# Substitutions in a minibinder against a histidine phosphatase family protein

The target is a histidine phosphatase family protein from Actinomycetota.

Target sequence: MSRSAVIYLVRHSKAGERRVWTGEDIDRPLSKTGWKQSKAVAARLAKKQVTSLHSSPYVRCRQTLEPLGELLGLEVQEDKRLLEDEPFEPVLEMLTDVPDGAVLCSHGDIIPAVIQALVRRGMEVETPPDWRKASVWVLRRKGDRITKGKVWPPPTLSAKSVKNAKK

Starting binder sequence: QLPEGMYSLTPENFDRFMELAGQITARLRAEFEAEYGPDDASEEQNDALEDAIAAAVKALYIQPVEEQNQ

The predicted pose of the binder on its target:
Amino acid sequence: MSRSAVIYLVRHSKAGERRVWTGEDIDRPLSKTGWKQSKAVAARLAKKQVTSLHSSPYVRCRQTLEPLGELLGLEVQEDKRLLEDEPFEPVLEMLTDVPDGAVLCSHGDIIPAVIQALVRRGMEVETPPDWRKASVWVLRRKGDRITKGKVWPPPTLSAKSVKNAKK
Amino acid sequence: QLPEGMYSLTPENFDRFMELAGQITARLRAEFEAEYGPDDASEEQNDALEDAIAAAVKALYIQPVEEQNQ
Repeated sequence: MSRSAVIYLVRHSKAGERRVWTGEDIDRPLSKTGWKQSKAVAARLAKKQVTSLHSSPYVRCRQTLEPLGELLGLEVQEDKRLLEDEPFEPVLEMLTDVPDGAVLCSHGDIIPAVIQALVRRGMEVETPPDWRKASVWVLRRKGDRITKGKVWPPPTLSAKSVKNAKK
Repeated sequence: QLPEGMYSLTPENFDRFMELAGQITARLRAEFEAEYGPDDASEEQNDALEDAIAAAVKALYIQPVEEQNQ
């Protein structure tokens, strides 16, 4: 029997204020809220069979996966196919090529385009679509096809939830 | 199992869903830009817009069941 695989597609968590950022946008980091979101996403994903971490070179994308990398002892690998303002089609190839349990972090222009393309190729979407920062698309792969997808909405944050994650 | 009035998005219904979702999204973004200007919104205000869009898309995803006699 062929085994189904799960691939995770994450939009980076909330970033710092664009209006006061004086550096290059690729270097704009997560906000304090974005770090809390990333830790909550990491806690949820650490309970899954995650095997590799792939990020857009954008600092906010790398930072989104850093807490998960620390929890699992996995390196966050940069991949230029996940860049903002680039064609989405290389991500479709990436989804067939990555190991089972890979986590990919990209941007708000890439993720909706990828999901729409997957549906046109036969993927069924099992939940209302959501592309907000820190959302996690859970994609089921059989062979070289993505057959089903659902989304975890952005995590609900609380001070109590953060305390439990640190313990 | 989907709740009554919900459905999976499949190739057969996807184009219509995305057309309607795009129209609602474009309207909400136009109203937002009229209020705050294209480059004047804070990240918090942009996040609130995205929350409103997500809620509107969710409502579109859940279609009413045809009326039944009660």

All structures and binding effects described here are predicted by computation, and none is an experimental finding.

1. The first mutant combines M18L and A54K. In the starting binder, which serves as the parent, Met18 in helix 1 rests against the target's Gln116, and Ala54 in helix 2 against its Arg132. In predicted binding, this mutant falls far short of the parent. No reliable bound structure emerges, and both substitutions are dropped. Lysine may be repelled by Arg132, or branched leucine may fit poorly where flexible methionine sat.

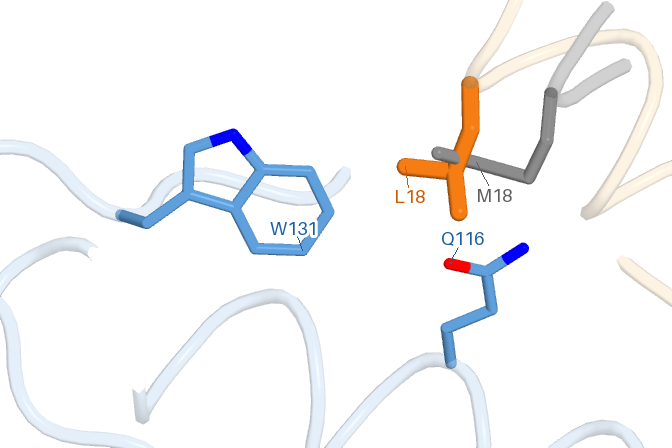
M18L is shown with the target's Gln116 and Trp131, with the old side chain gray, the new one orange and target residues blue. Only one of the repeated predictions is pictured each time, with dashes for its possible hydrogen bonds; only those that persist from model to model count as bonds in the text.

2. E43Q and E50I remove acids from helix 2. Glu43 forms salt bridges with the target's Arg18 and Lys133 and a backbone hydrogen bond with its similarly charged Glu17, while Glu50 pairs with its Arg11. The predicted result is that binding holds steady, so the parent stays. Gln43 still touches Glu17, and Ile50 lies against the target's Arg132. New packing and relief of repulsion may offset the lost salt bridges.

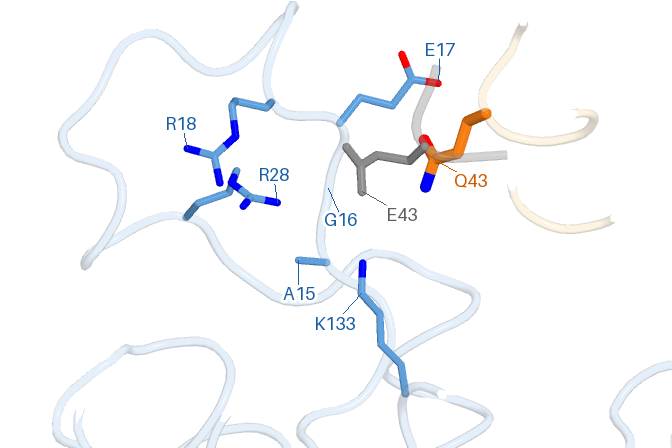
E43Q is shown with nearby target residues, including Glu17, Arg18 and Lys133.

3. Next come L9Y, F14V and F17H. Loop residue Leu9 bonds backbone to backbone with the target's Val125 and touches its Pro129. In helix 1, Phe14 contacts the target's Gln116 and Val119, and Phe17 its Pro129. These substitutions are predicted to leave the binder holding less tightly, and are discarded. Tyr9 reaches more hydrophobic surface but loses the backbone bond, Val14 keeps the old partners with a smaller side chain, and His17 disengages. Reduced nonpolar packing from helix 1 may contribute.

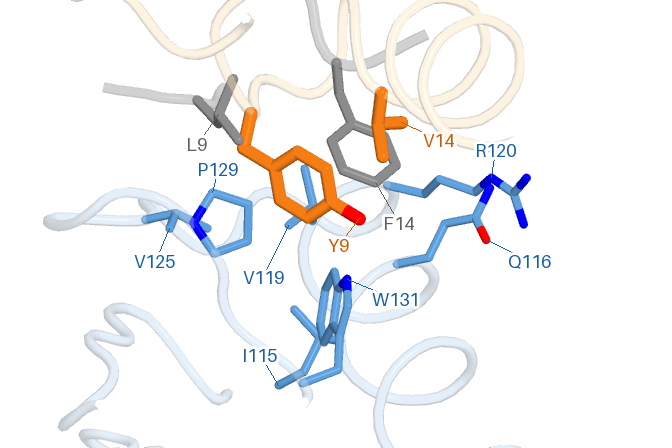
L9Y and F14V are shown with target residues including Gln116, Val119, Val125, Pro129 and Trp131.

4. This mutant carries S8N and P64I. Ser8, in the binder's N-terminal loop, only grazes the target's Glu124 and Val125, and Pro64 in helix 2 has no lasting target contact. Predicted binding far surpasses the parent's, and the mutant becomes the new parent. The binder shifts: Asn8 lies against Glu124 and hydrogen bonds to the Val125 backbone through both its own backbone and its side chain. The binder's Glu4 gains a salt bridge with the target's Lys150, although Leu9 and Glu43 lose contacts. Asparagine's amide plausibly anchors the loop. Ile64 stays clear of the target, but replacing proline could steady the helix, so neither substitution can take sole credit.

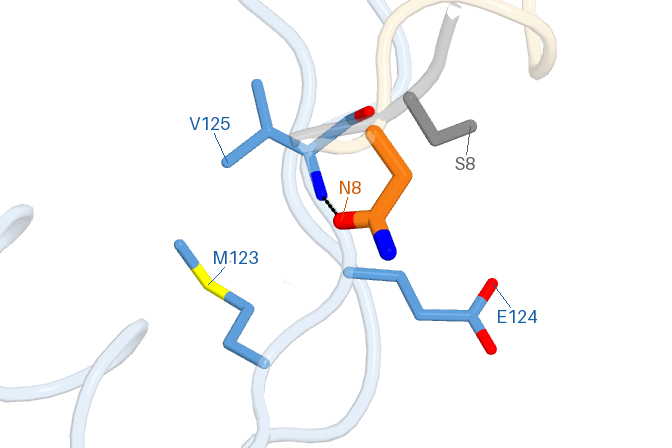
S8N is shown with the target's Met123, Glu124 and Val125.

5. Y36P changes a helix 1 residue with no persistent target contact, while K58A shortens a helix 2 side chain resting on the target's Pro128. The model's verdict is that binding stays about level, and neither is adopted. Ala58 scarcely reaches Pro128, Pro36 remains off the interface, and the binder's Asp40 gains a salt bridge with the target's Arg19. The long side chain at position 58 appears dispensable.

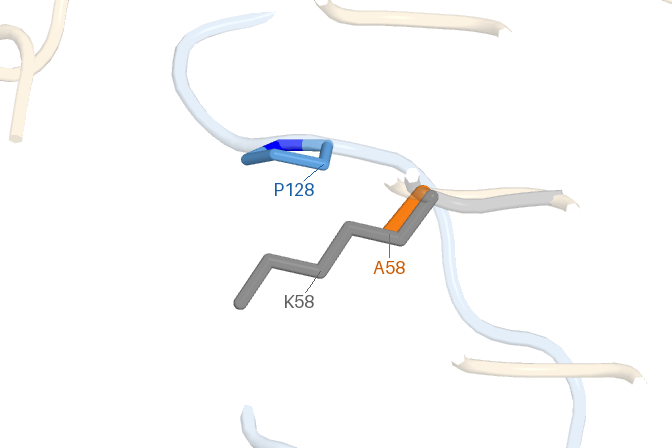
K58A is shown with the target's Pro128.

6. K58E reverses the charge beside the target's Pro128. It comes with E66I and Q68E, at helix 2 positions that do not engage the target. The mutant is expected to bind about as tightly as the parent, which is retained. Glu58 still rests on Pro128, and the other new residues remain uninvolved. Proline is uncharged, which may explain why either charge is accommodated.

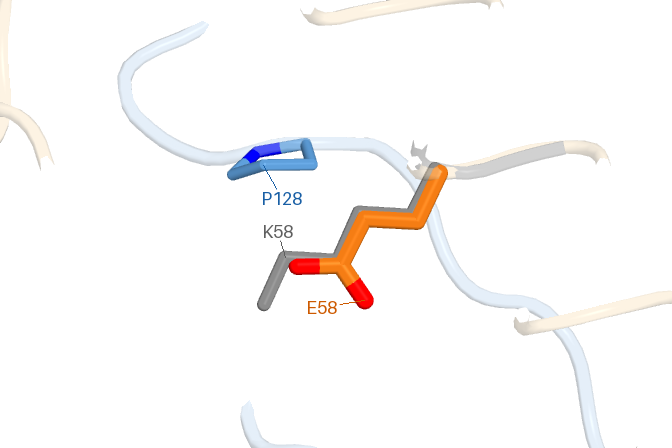
K58E is shown with the target's Pro128.

7. D51N and I62K both lie in helix 2, where Asp51 forms a salt bridge with the target's Arg132 and Ile62 brushes its Pro128. Modelled binding parallels that of the parent, so the pair is not kept. Asn51 hydrogen bonds to Arg132, and Lys62 settles against Pro128. A neutral acceptor of similar shape can apparently stand in for aspartate, at least in this combination.

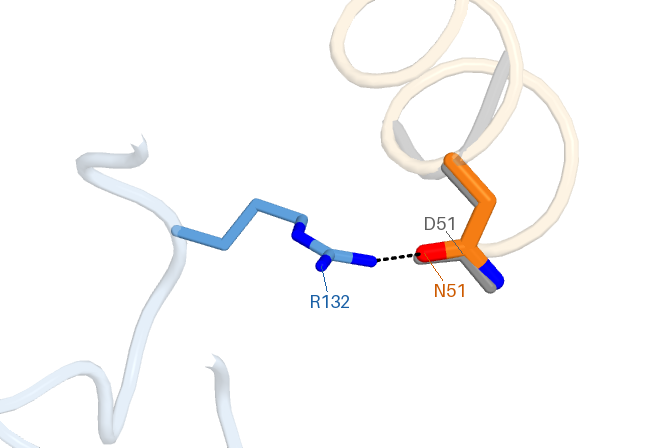
D51N is shown with the target's Arg132.

8. F14Y, F17K and E43V are made together. The parent's Phe14 now contacts the target's Gln116, Val119, Val125 and Pro129, while Phe17 touches its Pro129 and Glu43 grazes its Ser31. The prediction is that binding deteriorates sharply, and the mutant is rejected. With no dependable bound structure, the cause is uncertain, but an added hydroxyl and a charged lysine would both be awkward against a largely nonpolar patch.

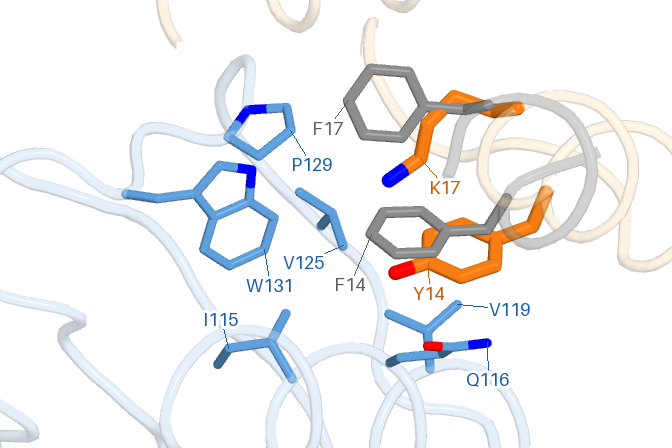
F14Y and F17K are shown with target residues including Val119, Val125 and Pro129.

9. F14L replaces the same ring in the target's hydrophobic patch, and D47R replaces a helix 2 aspartate paired with the target's Lys14. Together they are predicted to leave the binder far more weakly bound, and both are dropped. The complex cannot be modelled with confidence. Leucine may fill the patch less fully than phenylalanine, and arginine would put like charges where a salt bridge stood.

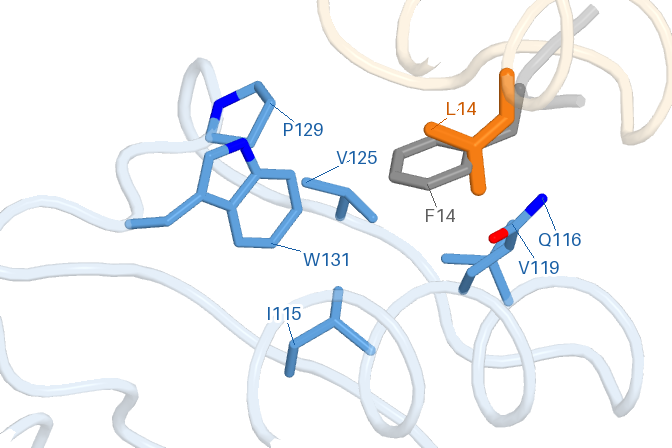
F14L is shown with target residues including Ile115, Val119, Val125 and Pro129.

10. The substitutions here are L9V, M18E and A54L. The parent's Leu9 no longer holds a target contact, Met18 touches the target's Pro112, Gln116 and Trp131, and Ala54 faces its Arg132. The mutant underperforms the parent in predicted binding and is set aside. Glu18 gains a salt bridge with the target's Arg120 but leaves Pro112 and Trp131. Val9 skims the target's Val119, Leu54 adds contact with its Asp130, and the binder's Asn8 loses its backbone-to-backbone bond. The new charge pair may be poor compensation for lost packing and loop anchoring.

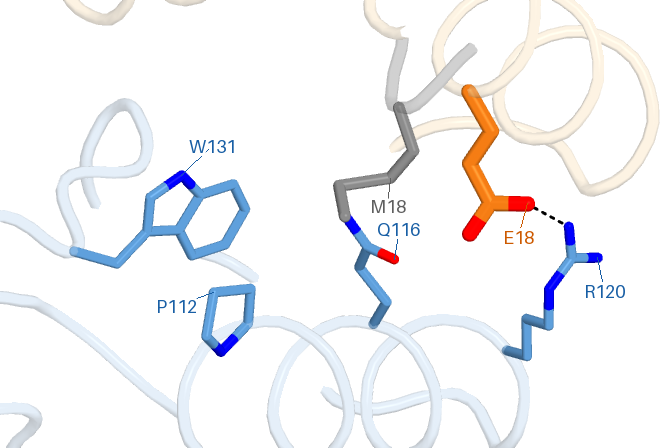
M18E is shown with the target's Pro112, Gln116, Arg120 and Trp131.

11. M6Q lies in the N-terminal loop, A21G in helix 1 and D40G in the loop between the helices. None of the original residues makes steady contact with the target. The computed result is that binding improves, and this mutant becomes the parent. The new residues also stay off the target, but the binder's Phe14 now reaches the target's Ile115. A subtle change in how the binder sits is possible, though the contacts do not reveal which substitution matters.

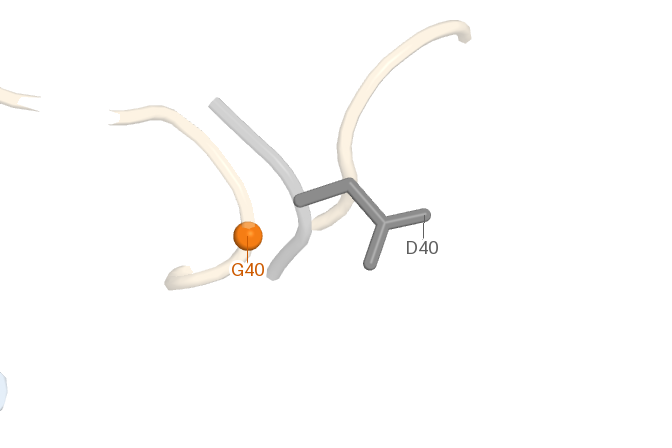
D40G is shown with no target residue close enough to be drawn.

12. F14Y is now combined with F17D and D51Q. Phe14 spans the patch around the target's Val119, Phe17 touches its Pro129, and Asp51 pairs with its Arg132. The mutant is expected to bind much less tightly and is discarded. Tyr14 retains only the target's Gln116, Asp17 makes no lasting contact, and Gln51 hardly reaches Arg132. The binder's Asn8, Asp15 and Met18 also lose interactions, suggesting that polar groups on this face unseat their neighbors too.

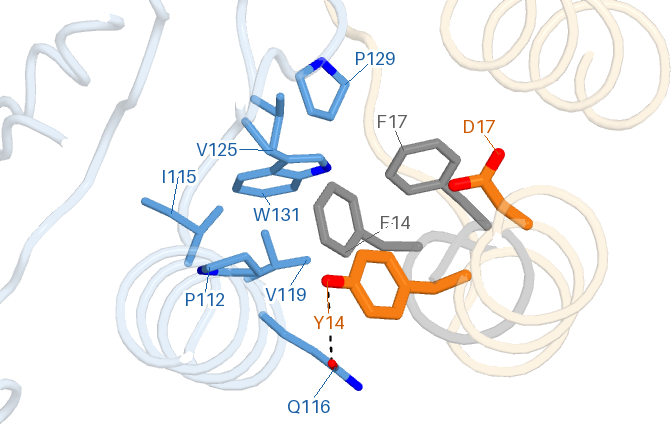
F14Y and F17D are shown with target residues including Gln116, Val119, Val125 and Pro129.

13. F14Q puts an amide in place of the ring in the hydrophobic patch, and A41G trims a loop residue that grazes the target's Arg19. Predicted binding is weaker than the parent's, and the parent remains. Gly41 gains a backbone hydrogen bond to Arg19, but Gln14 keeps only the target's Val119, and the binder's Asn8 loses its backbone-to-backbone bond. Lost hydrophobic coverage is the likelier cause, although position 14 is not changed alone.

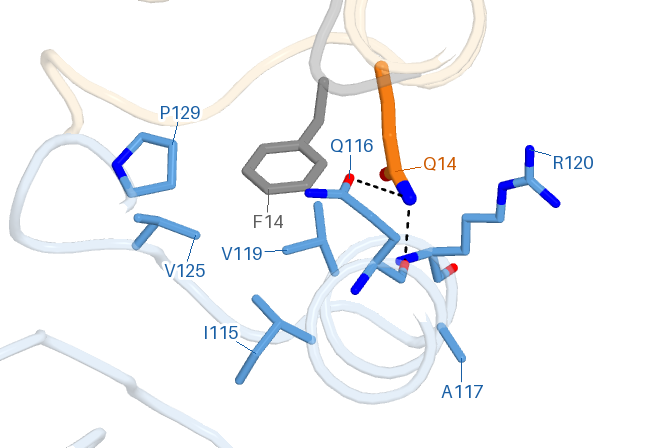
F14Q is shown with target residues including Ile115, Gln116, Val119, Val125 and Pro129.

14. This mutant carries Y7R, D15Y and D39E. Loop residue Tyr7 lies along the target's Glu126, Thr127 and Pro128. Asp15 in helix 1 hydrogen bonds to the target's Gln116 and pairs with its Arg120, and loop residue Asp39 touches its Arg19. In the model, binding deteriorates greatly, so none is kept. Each new side chain makes only glancing contact, and the binder's Asn8 loses its hydrogen bonds to the target's Val125. Losing both the loop anchor and the Asp15 interactions could account for the decline.

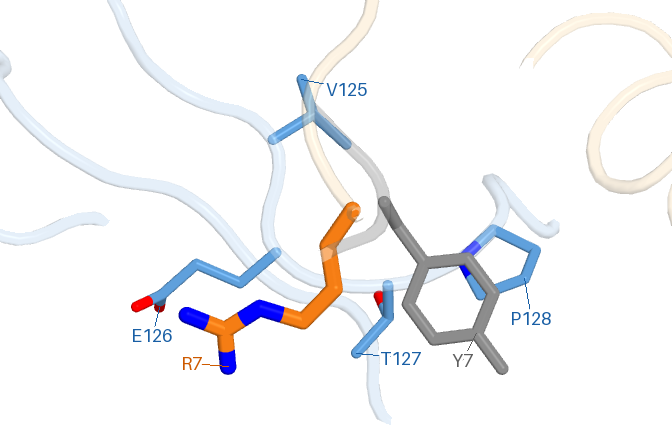
Y7R is shown with the target's Val125, Glu126, Thr127 and Pro128.

15. Y7M changes the same tyrosine along the target's Glu126 to Pro128, while E43K reverses a charge near its Glu17. The binder is predicted to hold about as tightly as before, and the parent is unchanged. Met7 preserves the tyrosine's contacts, suggesting that nonpolar bulk suffices without a ring. Lys43 only skims the target's Glu17 and Thr33, which may be why removing the repulsion brings no evident benefit.

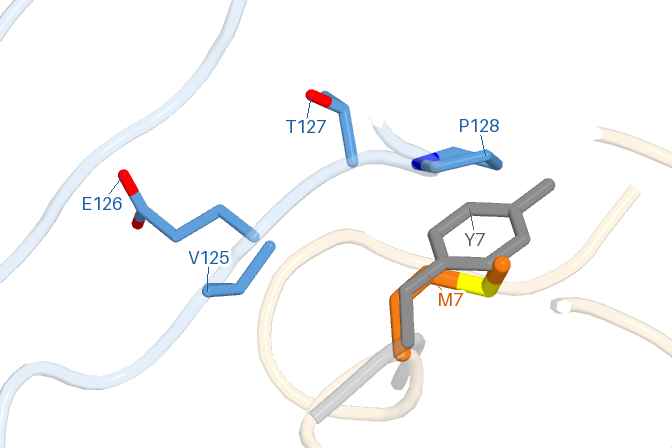
Y7M is shown with the target's Val125, Glu126, Thr127 and Pro128.

16. F14S, E50Q and Y61D alter both helices. Phe14 covers the hydrophobic patch, Glu50 brushes the target's Arg132, and Tyr61 rests on its Pro128 and Pro129. Computed binding falls far below the parent's, and the mutant is rejected. No trustworthy bound structure is obtained. Exchanging both aromatic rings for small polar groups probably removes much of the nonpolar surface holding the complex together.

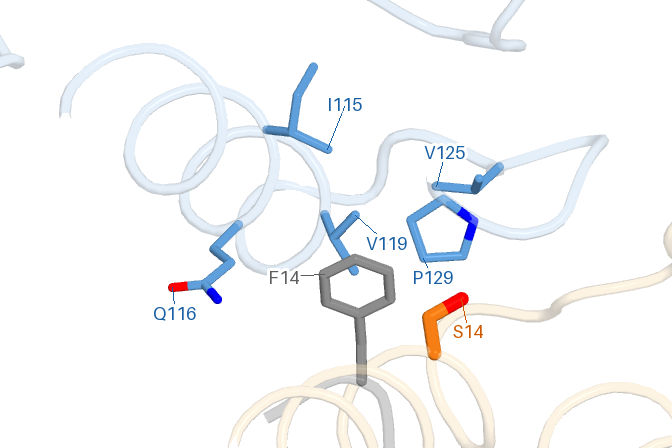
F14S is shown with the target's Ile115, Gln116, Val119, Val125 and Pro129.

17. M18L and A54K return, joined by D47E. Met18 contacts the target's Pro112, Gln116 and Trp131, Ala54 faces its Arg132, and Asp47 pairs with its Lys14. The predicted outcome is a large loss of binding, so the parent stays. Glu47 keeps the salt bridge, but Leu18 no longer reaches Pro112. Lys54 sits close to the positive Arg132, whose salt bridge with the binder's Asp51 disappears. Repulsion would explain this mutant and the first, although both also contain Leu18.

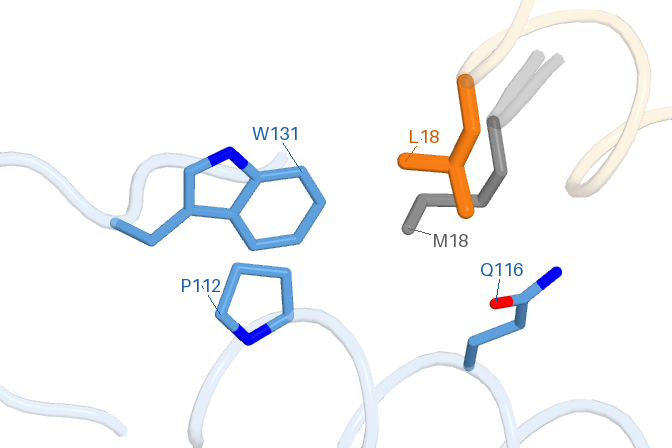
M18L is shown with the target's Pro112, Gln116 and Trp131.

18. N8R, F14M and Y61F are combined. Asn8 bonds to the backbone of the target's Val125, Phe14 covers the hydrophobic patch, and Tyr61 lies on the target's Pro128 and Pro129. The mutant is expected to bind less tightly and is not adopted. Arg8 forms a salt bridge with the target's Glu124 but gives up the Val125 hydrogen bonds, and Met14 touches only its Gln116 and Val119. Phe61 keeps both prolines and adds Val125, so positions 8 and 14 are the likelier sources of the loss.

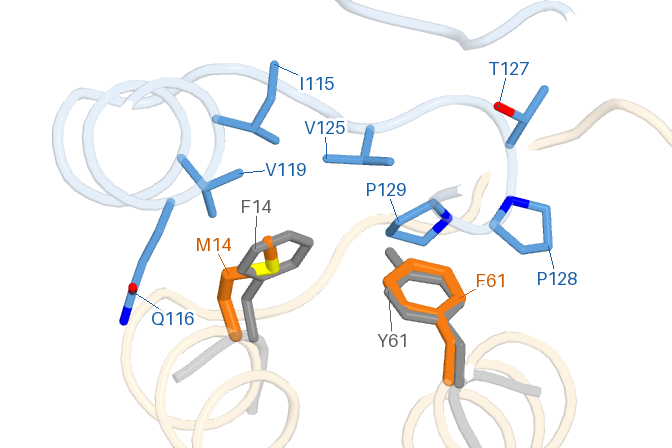
F14M and Y61F are shown with target residues including Gln116, Val119, Val125, Pro128 and Pro129.

The best design is mutant 11, which carries M6Q, S8N, A21G, D40G and P64I. Its interface is modelled with confidence, and its predicted binding is far stronger than that of the starting binder.

Final binder sequence: QLPEGQYNLTPENFDRFMELGGQITARLRAEFEAEYGPDGASEEQNDALEDAIAAAVKALYIQIVEEQNQ

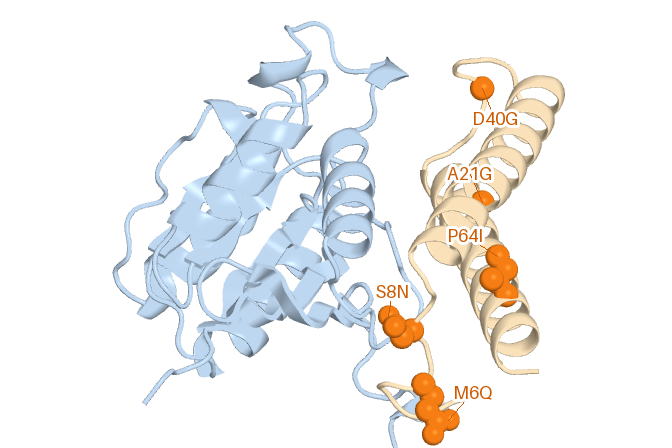
The whole final complex is shown with the target pale blue, the binder pale orange and side chains that differ from the start as orange spheres.

The predictions favor a binder that covers the target's hydrophobic patch and fastens to the adjoining loop backbone. Phenylalanine is preferred at binder position 14, against the target's Ile115, Val119, Val125 and Pro129. Every mutant replacing it fares worse in the model, though each carries other substitutions as well. Around it, the favored binder residues are Phe17, a flexible nonpolar Met18, an aromatic ring at 61, and tyrosine or methionine at 7. Asparagine at 8 supplies hydrogen bonds to the target's Val125 backbone.

The predictions also favor keeping the binder's Asp15, Asp47 and Asp51 opposite the target's Arg120, Lys14 and Arg132, respectively, with asparagine tolerated at 51. Binder positions 43 and 58 accept either charge. They weigh against small or polar residues at 14 and 17, positive charges at 47 and 54, and new salt bridges gained at the expense of hydrophobic packing or the loop's hydrogen bonds.